Substitutions in an antibody Fv against an RNA polymerase subunit H/Rpb5 domain

The target was the RNA polymerase subunit H/Rpb5 C-terminal domain-containing protein from unclassified Candidatus Micrarchaeota.

Target sequence: MSEKNSEPTVHILVPKMEVASATDVEALCSKHGISIENLPRIRVTDHALIPIGPKVGDIIKVFRQSPTTGDESLYYRLVVE

Starting Fv, numbered sequentially along each chain: VH: QVQLVQSGAEVKKPGSSVKVSCKASGGSISDGYISWVRQAPGQGLEWMGWIIPSSGTTNYAQKFQGRVIITADESSNTAYMELNSLKSEDTAVYYCAKRPIRFNPEIAYIRISQRIIWGQGTMVTVSS VL: DIVLTQTPLSLPVSLGDQASISCRSSQSLLSPFGSYRLHWYLQKPGQSPKLLIYKASNRASGVPDRFSGSGSGTDFTLKISRVEAEDLGVYFCSQIDSDFRWTFGAGTKLELK

Structure prediction before any mutation:
């Protein structure tokens, strides 16, 4: 009964992020014609990256979904200083 | 508002090939991927493969690998499925189905729709 | 490839009955997006399939609330609280994986006794 505040509700509301693999990057570039230097950027110091601990030059995948349609969205960000 | 209109019914002999067309109207064939799915009379649905028309990339179900060729022609806004070496068990309704994908290169964003748009189906009968 | 096993294959009912259809997958359908990639379709004779439930439990637009989906992991259920004549047909569970490979359950024919 009194335990519902001990659940990490922050995890449910925070979109999943992970470091993109080399295969992910190859697919992004070849399938969609994106140059890595043109990716939108995120600073290595950004608070959202703390759980992941990435390095400068890593590419981050962000997973989101629409609460009304269920459509799945992928965003890519280049980690910079 | 996108509609998929398939070619008409066909009657084929065993050992021959069939090529079914799937034309998009009210939108582009190229903003997503096209799957082909068949259904034999009184049977369930069976996925055959897909194509991404913008790149020409395909993926086939193992059962149809080597017999099915899926293509797309962006200039005619049409996808095709060719099935070779036909047998009587290939008698089925063949559907094309489109799943929209939106891509925004400025923000490196890909959105994959849960909505699937179905063609009306094409009956292919294989008999001697 | 993921196999979906659907039971029963035939479900005779009277109008007003509750109906329950099971779908079991050969592996977890949990996606990287945190939802289950299990969808339910209704197919009526001579028609292409129509989406009823997406991501295990979400009703598609225009689907009556007598339809509900539940389940997690590998075990999923579609329920119809009171069957109406327009609900008769064949129900399929379906999944599309991260490589867009699509598989279907064998179908459940909902028919009058």
């Amino acid at each position: 009964m009194s335990e519902k505040n001990s659940e990490p509700t922050v995890h449910i509301l925070v979109p999943k992020m992970e470091v993109a693999s080399a295969t992910d990057v190859e697919a992004l570039c070849s399938k969609h014609g994106i140059s890595i230097e043109n990716l939108p950027r995120i600073r290595v110091t950004d608070h959202a990256l703390i759980p992941i601990g990435p390095k400068v030059g890593d590419i981050i995948k962000v997973f989101r979904q629409s609460p009304t349609t269920g459509d799945e969205s992928l965003y890519y960000r280049l980690v910079v200083e | 508002q996108v509609q998929l209109v398939q070619s008409g019914a066909e009657v084929k002999k065993p050992g021959s090939s069939v090529k079914v067309s799937c034309k998009a109207s009210g939108g582009s064939i190229s903003d997503g991927y096209i799957s082909w799915v068949r259904q034999a009379p009184g049977q369930g649905l069976e996925w055959m493969g897909w194509i991404i028309p913008s790149s020409g990339t395909t993926n086939y179900a193992q059962k149809f690998q080597g017999r099915v060729i899926i293509t797309a022609d962006e200039s005619s806004n049409t996808a095709y499925m060719e099935l070779n070496s036909l047998k009587s068990e290939d008698t089925a309704v063949y559907y094309c189905a489109k799943r929209p994908i939106r891509f925004n290169p400025e923000i490196a964003y890909i959105r994959i729709s849960q909505r699937i748009i179905w063609g009306q189906g094409t009956m292919v009968t294989v008999s001697s | 490839d993921i196999v979906l096993t659907q039971t029963p294959l035939s479900l005779p009912v009277s109008l007003g009955d509750q109906a329950s259809i099971s779908c079991r997958s050969s592996q977890s359908l949990l996606s990287p997006f945190g939802s289950y990639r299990l969808h339910w379709y209704l197919q009526k004779p001579g028609q292409s399939p129509k989406l009823l439930i997406y991501k295990a439990s979400n009703r598609a637009s225009g689907v009556p609330d007598r339809f509900s989906g539940s389940g997690s992991g590998t075990d999923f259920t579609l329920k119809i609280s009171r069957v109406e004549a327009e609900d008769l047909g064949v129900y399929f569970c379906s999944q599309i994986d991260s490589d867009f490979r699509w598989t279907f359950g064998a179908g459940t024919k909902l028919e009058l006794k």

All structures and changes in binding described here were predicted by computer, and none was measured at the bench.

The first candidate made the substitution light-chain F33M in CDR-L1 of the starting design, which served as the initial template. F33 lay against target F63, R64, E72, S73 and L74 and formed a backbone hydrogen bond with Q65. The modelled interface deteriorated. Methionine touched F63, Q65 and E72 but lost the other contacts and that bond, despite some new packing elsewhere. A flexible chain probably covered this patch of strands less well than a flat ring.

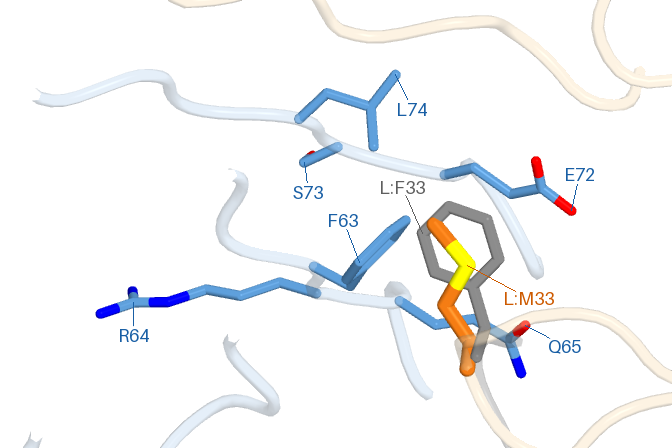
Light-chain F33M, with the old side chain gray, the new one orange and target F63, R64, Q65, E72, S73 and L74 blue. Each close-up shows one of several predicted models, with close polar atoms joined by dashes; a bond that most other predictions lack is treated as absent in the text.

Light-chain R37E reversed the charge of a CDR-L1 residue that formed a salt bridge with target E72. This caused the modelled interface to deteriorate. The glutamate sat close to E72, and hydrogen bonds from light-chain F33 and K55 to the target disappeared. Repulsion between the acids likely unsettled the neighbouring contacts.

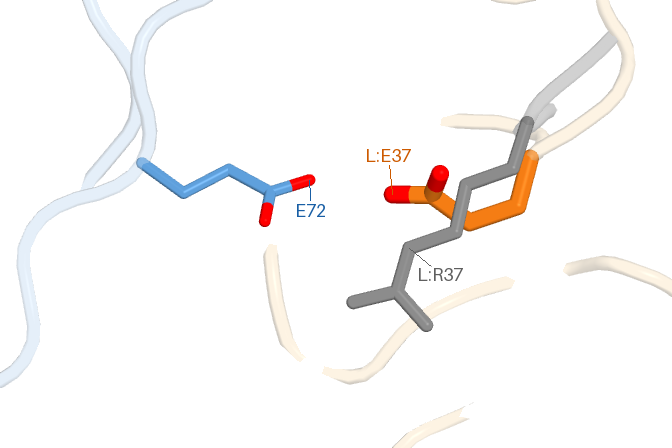
Light-chain R37E beside target E72.

Heavy-chain I112M altered a CDR-H3 residue whose backbone was hydrogen-bonded to that of target E72. The modelled interface held steady. Methionine kept the bond, which needs no particular side chain, and its added contact with E72 brought no evident gain.

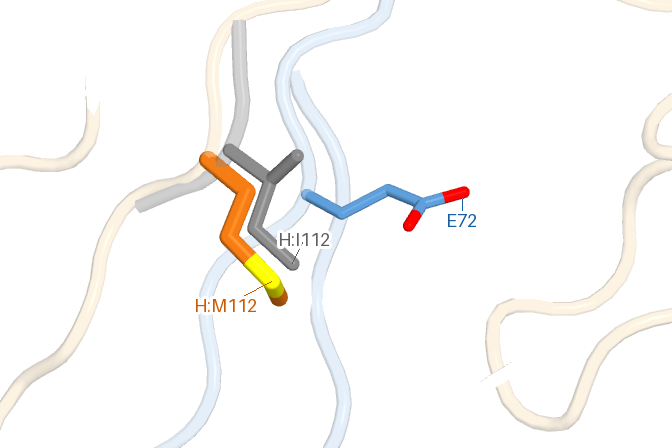
Heavy-chain I112M with target E72.

Light-chain Y54F removed the hydroxyl from a framework tyrosine resting against target T69. Little changed in the quality of the modelled interface. Phenylalanine touched T69 and G70, suggesting that the hydroxyl was dispensable.

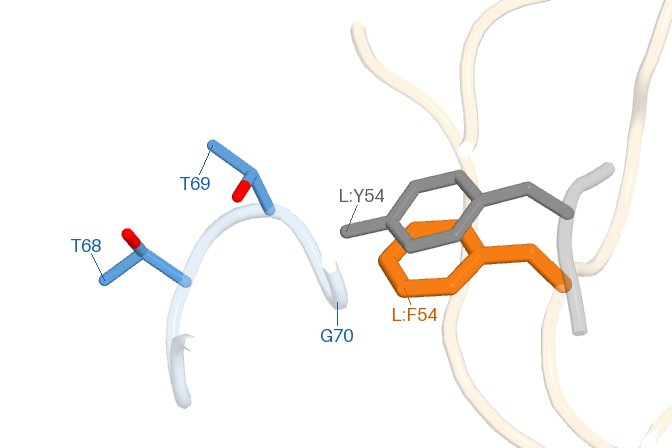
Light-chain Y54F near target T68, T69 and G70.

Light-chain Y54I replaced the same ring, the neighbour of target T69, with a branched aliphatic group. The modelled interface fared about as well as the template's. Isoleucine only grazed T69, so close packing on this target loop apparently contributed little.

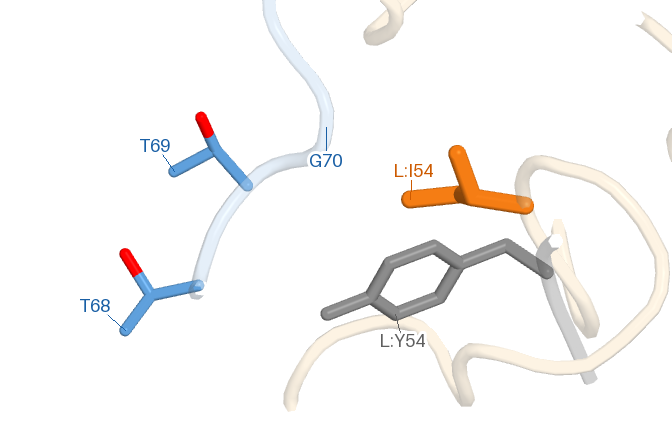
Light-chain Y54I near target T68, T69 and G70.

Heavy-chain S113N enlarged a CDR-H3 residue that had only marginal contact with target D71. Here the modelled interface deteriorated. Asparagine lay more closely against D71, but the salt bridge from light-chain R37 to target E72 was lost. The larger side chain may have disturbed the fit around these acidic residues.

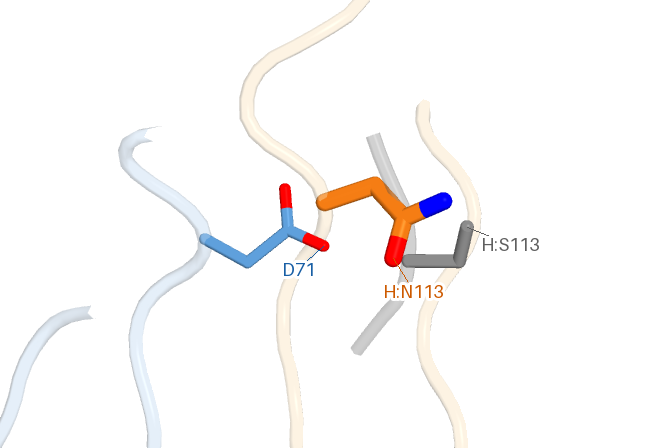
Heavy-chain S113N beside target D71.

Light-chain S31T added a methyl group to a CDR-L1 serine that brushed target E72. The modelled interface was essentially unchanged. Threonine made no stable target contact, and the light-chain R37 salt bridge vanished again. Losing that bridge was therefore probably not enough to explain the preceding candidate's decline.

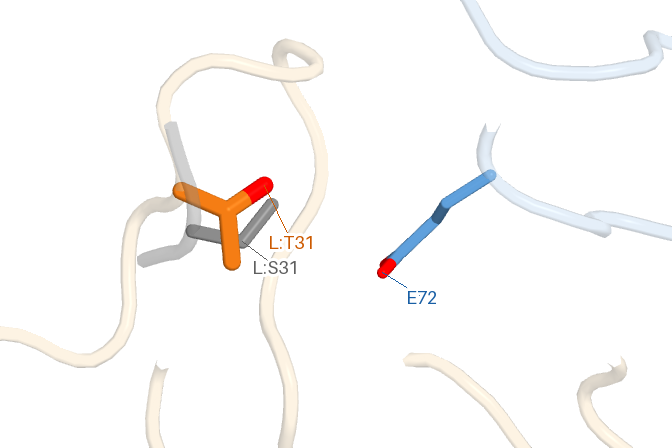
Light-chain S31T near target E72.

Heavy-chain I107F put an aromatic ring on a CDR-H3 residue that held target R77 through a backbone hydrogen bond. The modelled interface improved, and this candidate became the template. The bond persisted, while the hydrogen bond to target S73 passed from heavy-chain Y109 to R111 and Y109 lost its packing there. The ring gained no clear contact of its own. It may have adjusted how the loop sat, but the contacts did not settle the cause.

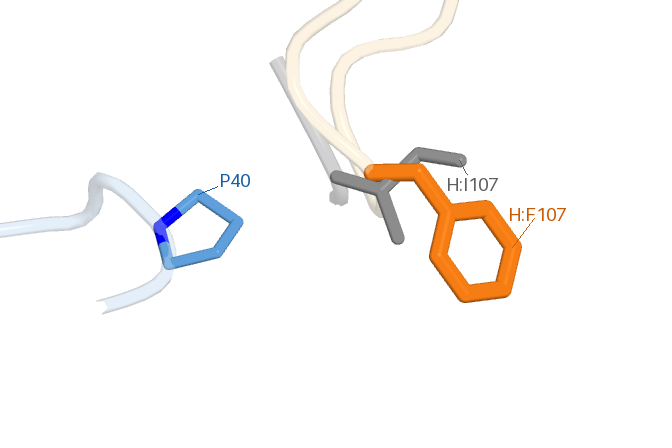
Heavy-chain I107F near target P40.

Light-chain P32Y exchanged a CDR-L1 proline lying against target F63 for tyrosine. The modelled interface deteriorated sharply. Tyrosine reached E18 as well as F63, but heavy-chain I110 left target H32, and hydrogen bonds from heavy-chain R111 to S73 and light-chain Y54 to the T68 backbone were lost. Added bulk, or the loss of proline's backbone constraint, may have shifted the whole Fv.

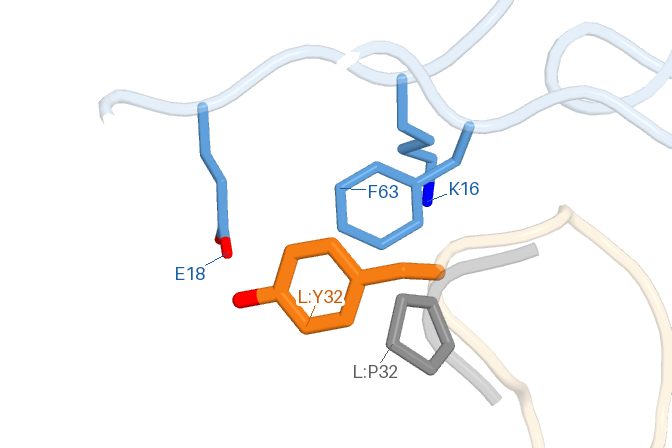
Light-chain P32Y with target K16, E18 and F63.

Light-chain F33L placed leucine where the ring spanned target F63, R64 and E72 through L74, with its backbone bonded to Q65. A large deterioration of the modelled interface followed. No reliable binding arrangement was predicted, so new contacts could not be assigned. Together with the methionine result, this suggested that hydrophobicity alone could not replace the ring.

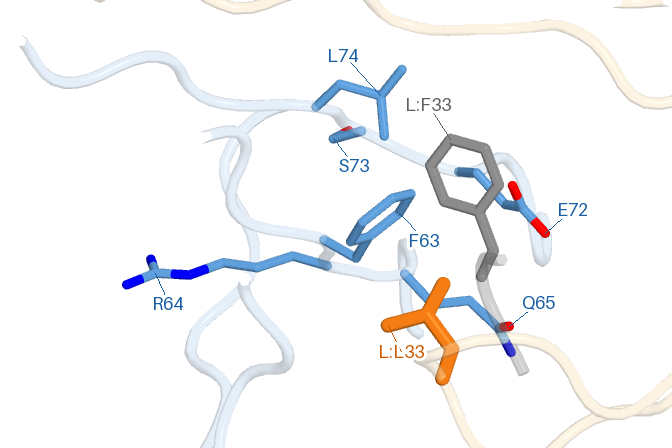
Light-chain F33L with target F63, R64, Q65, E72, S73 and L74.

Heavy-chain Y109R introduced a positive charge at a CDR-H3 position that rested on target Y75. With it the modelled interface improved, and the substitution joined I107F in the template. Arginine lay along both S73 and Y75, and heavy-chain F107 also met Y75, although heavy-chain I110 lost contact with H32 and R111 lost its bond to S73. No new salt bridge appeared, so the benefit may have come from a long, flexible side chain fitting the strand better.

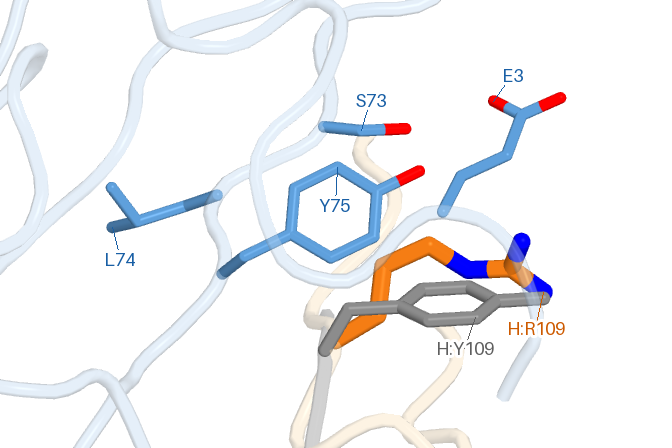
Heavy-chain Y109R with target E3, S73, L74 and Y75.

Heavy-chain I112L moved the side-chain branch of the residue paired with the backbone of target E72. The modelled interface deteriorated. Leucine kept the pairing and touched E72, and heavy-chain R99 gained a salt bridge to E72, so the contacts did not explain the decline. Since methionine had been tolerated, leucine's particular shape may have been at fault.

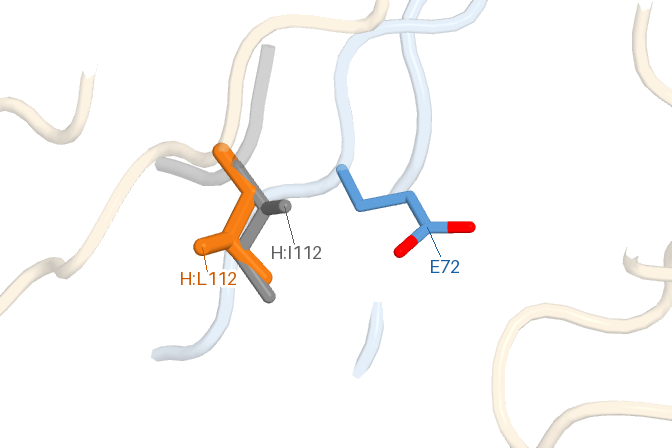
Heavy-chain I112L with target E72.

Light-chain Y54N shortened the framework tyrosine, which in this template touched target T69 and G70 and hydrogen-bonded to the T68 backbone. There was no appreciable change in the modelled interface. Asparagine lost the bond and only skimmed T69 and G70, again suggesting a peripheral role for the position.

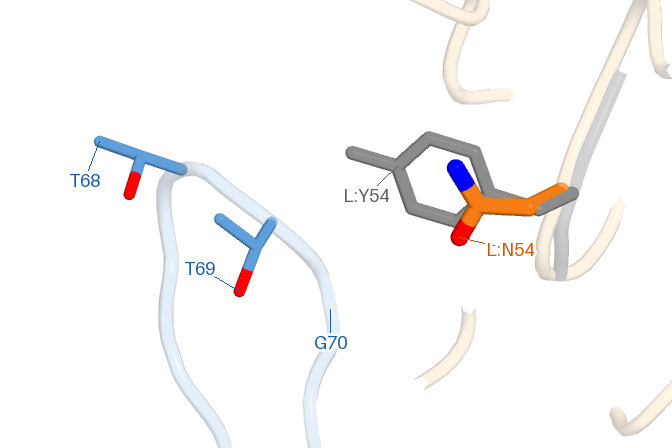
Light-chain Y54N near target T68, T69 and G70.

Light-chain Y54Q offered a longer amide in place of the same tyrosine contacts with target T68, T69 and G70. The modelled interface stayed level. Glutamine retained just a faint contact with T69. Aromatic, aliphatic and polar replacements had now all been tolerated here.

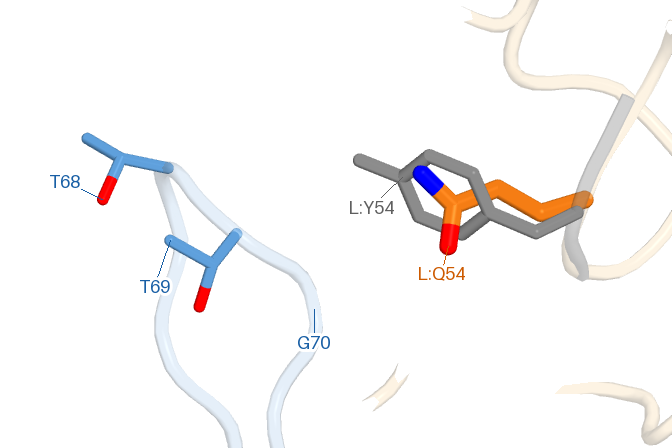
Light-chain Y54Q near target T68, T69 and G70.

Heavy-chain F107Y added a hydroxyl to the ring that now lay against target Y75, with its backbone bonded to R77. The modelled interface neither improved nor deteriorated, and the template kept phenylalanine. Tyrosine preserved both interactions and gained no hydrogen bond, so either ring appeared to serve.

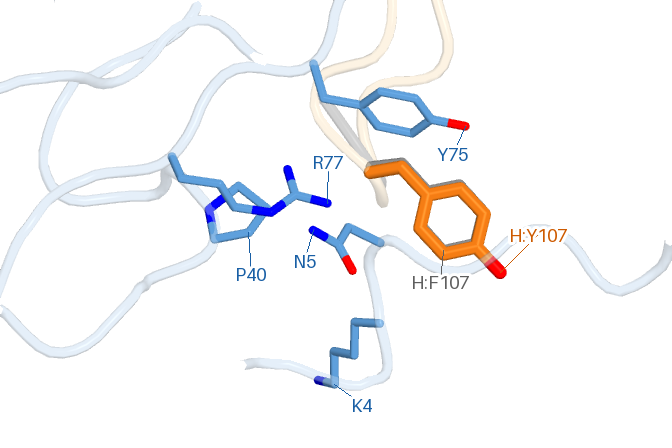
Heavy-chain F107Y with target K4, N5, P40, Y75 and R77.

Heavy-chain F103V reduced a CDR-H3 side chain that touched target L28 and H32 on a helix and I34 in the following loop. The modelled interface improved, and the template took on this substitution too. Valine kept H32 and I34 but gave up L28, while heavy-chain F107 lost contact with Y75 and I110 with Y76. In exchange, heavy-chain W50 met target K31, S55 hydrogen-bonded to the K31 backbone, and I101 reached H32. The smaller residue probably let CDR-H2 and CDR-H3 settle closer to the helix.

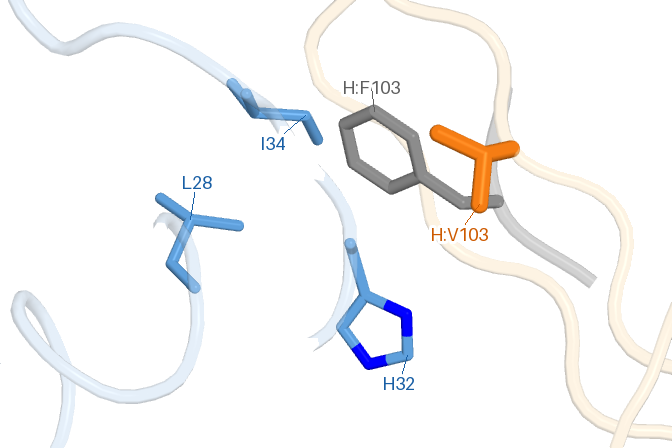
Heavy-chain F103V with target L28, H32 and I34.

Heavy-chain Q114N shortened a CDR-H3 residue with a backbone hydrogen bond to target D71. The modelled interface remained comparable to the template's. Asparagine kept that bond, added one to the T69 backbone and touched G70, while light-chain F33 lost its bond to Q65. The gains and the loss may have cancelled.

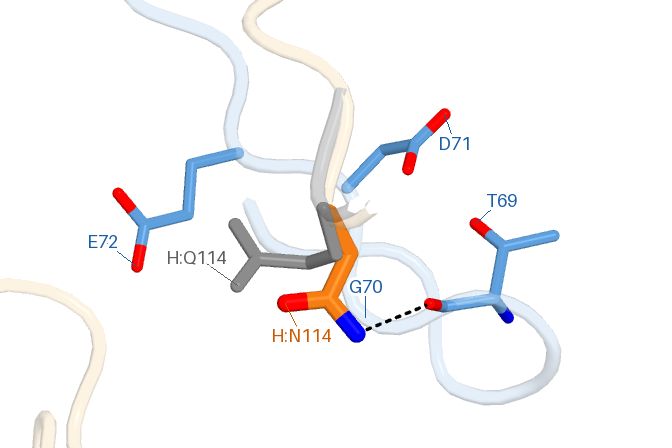
Heavy-chain Q114N with target T69, G70, D71 and E72.

Light-chain F33H put a smaller, polar ring in place of the phenylalanine covering target F63 through Q65 and E72 through L74. The modelled interface deteriorated severely. Histidine retained only contacts with R64 and Q65. Light-chain K55 shifted its packing from E72 to Q65, and heavy-chain S55 lost its bond to K31. Across the replacements tried, this patch seemed to require a ring that was both broad and hydrophobic.

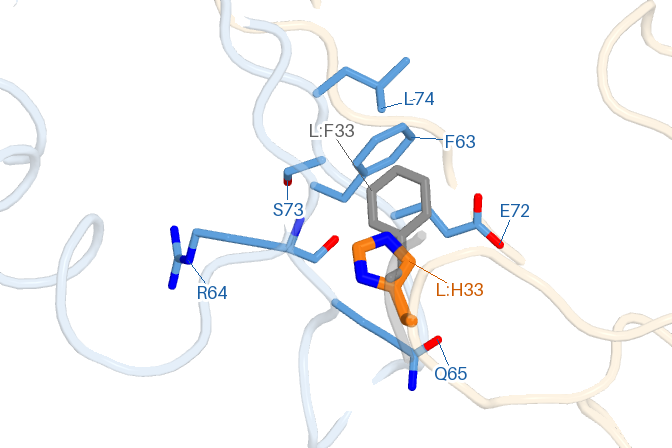
Light-chain F33H with target F63, R64, Q65, E72, S73 and L74.

The best design overall carried heavy-chain F103V, I107F and Y109R with an unchanged light chain. Its modelled interface was confidently predicted and greatly improved over the starting one.

Final Fv: VH: QVQLVQSGAEVKKPGSSVKVSCKASGGSISDGYISWVRQAPGQGLEWMGWIIPSSGTTNYAQKFQGRVIITADESSNTAYMELNSLKSEDTAVYYCAKRPIRVNPEFARIRISQRIIWGQGTMVTVSS VL: DIVLTQTPLSLPVSLGDQASISCRSSQSLLSPFGSYRLHWYLQKPGQSPKLLIYKASNRASGVPDRFSGSGSGTDFTLKISRVEAEDLGVYFCSQIDSDFRWTFGAGTKLELK

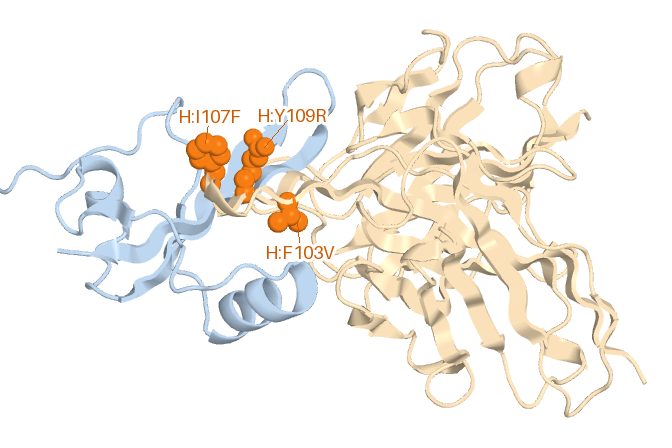
The final complex, with the target pale blue, the binder pale orange and the side chains that differ from the start as orange spheres.

The predictions favored a binder whose CDR-H3 runs along the target strand from D71 to R77. Heavy-chain A108, I110 and I112 paired backbone to backbone with target Y76, L74 and E72, flanked by backbone bonds from heavy-chain F107 and Q114. Along this stretch, the preferred side chains were an aromatic ring at 107, arginine at 109 over target Y75, and isoleucine or methionine at 112. At the target helix, a small hydrophobic residue at heavy-chain 103 was favored against H32 and I34, with target K31 met by CDR-H2 and by a salt bridge from light-chain D99.

On the light chain, the predictions favored keeping P32 against target F63 and phenylalanine at 33 across the adjoining strands. Positive residues faced the target's acids, with light-chain R37 and K55 at E72 and heavy-chain R111 at D71, although only R37 was tested. Light-chain 54 was permissive. The changes to avoid were a smaller or non-aromatic residue at light-chain 33, tyrosine at light-chain 32, a negative charge facing target E72, leucine at heavy-chain 112 and asparagine at heavy-chain 113. Several of these added local contacts and still left the modelled interface poorer.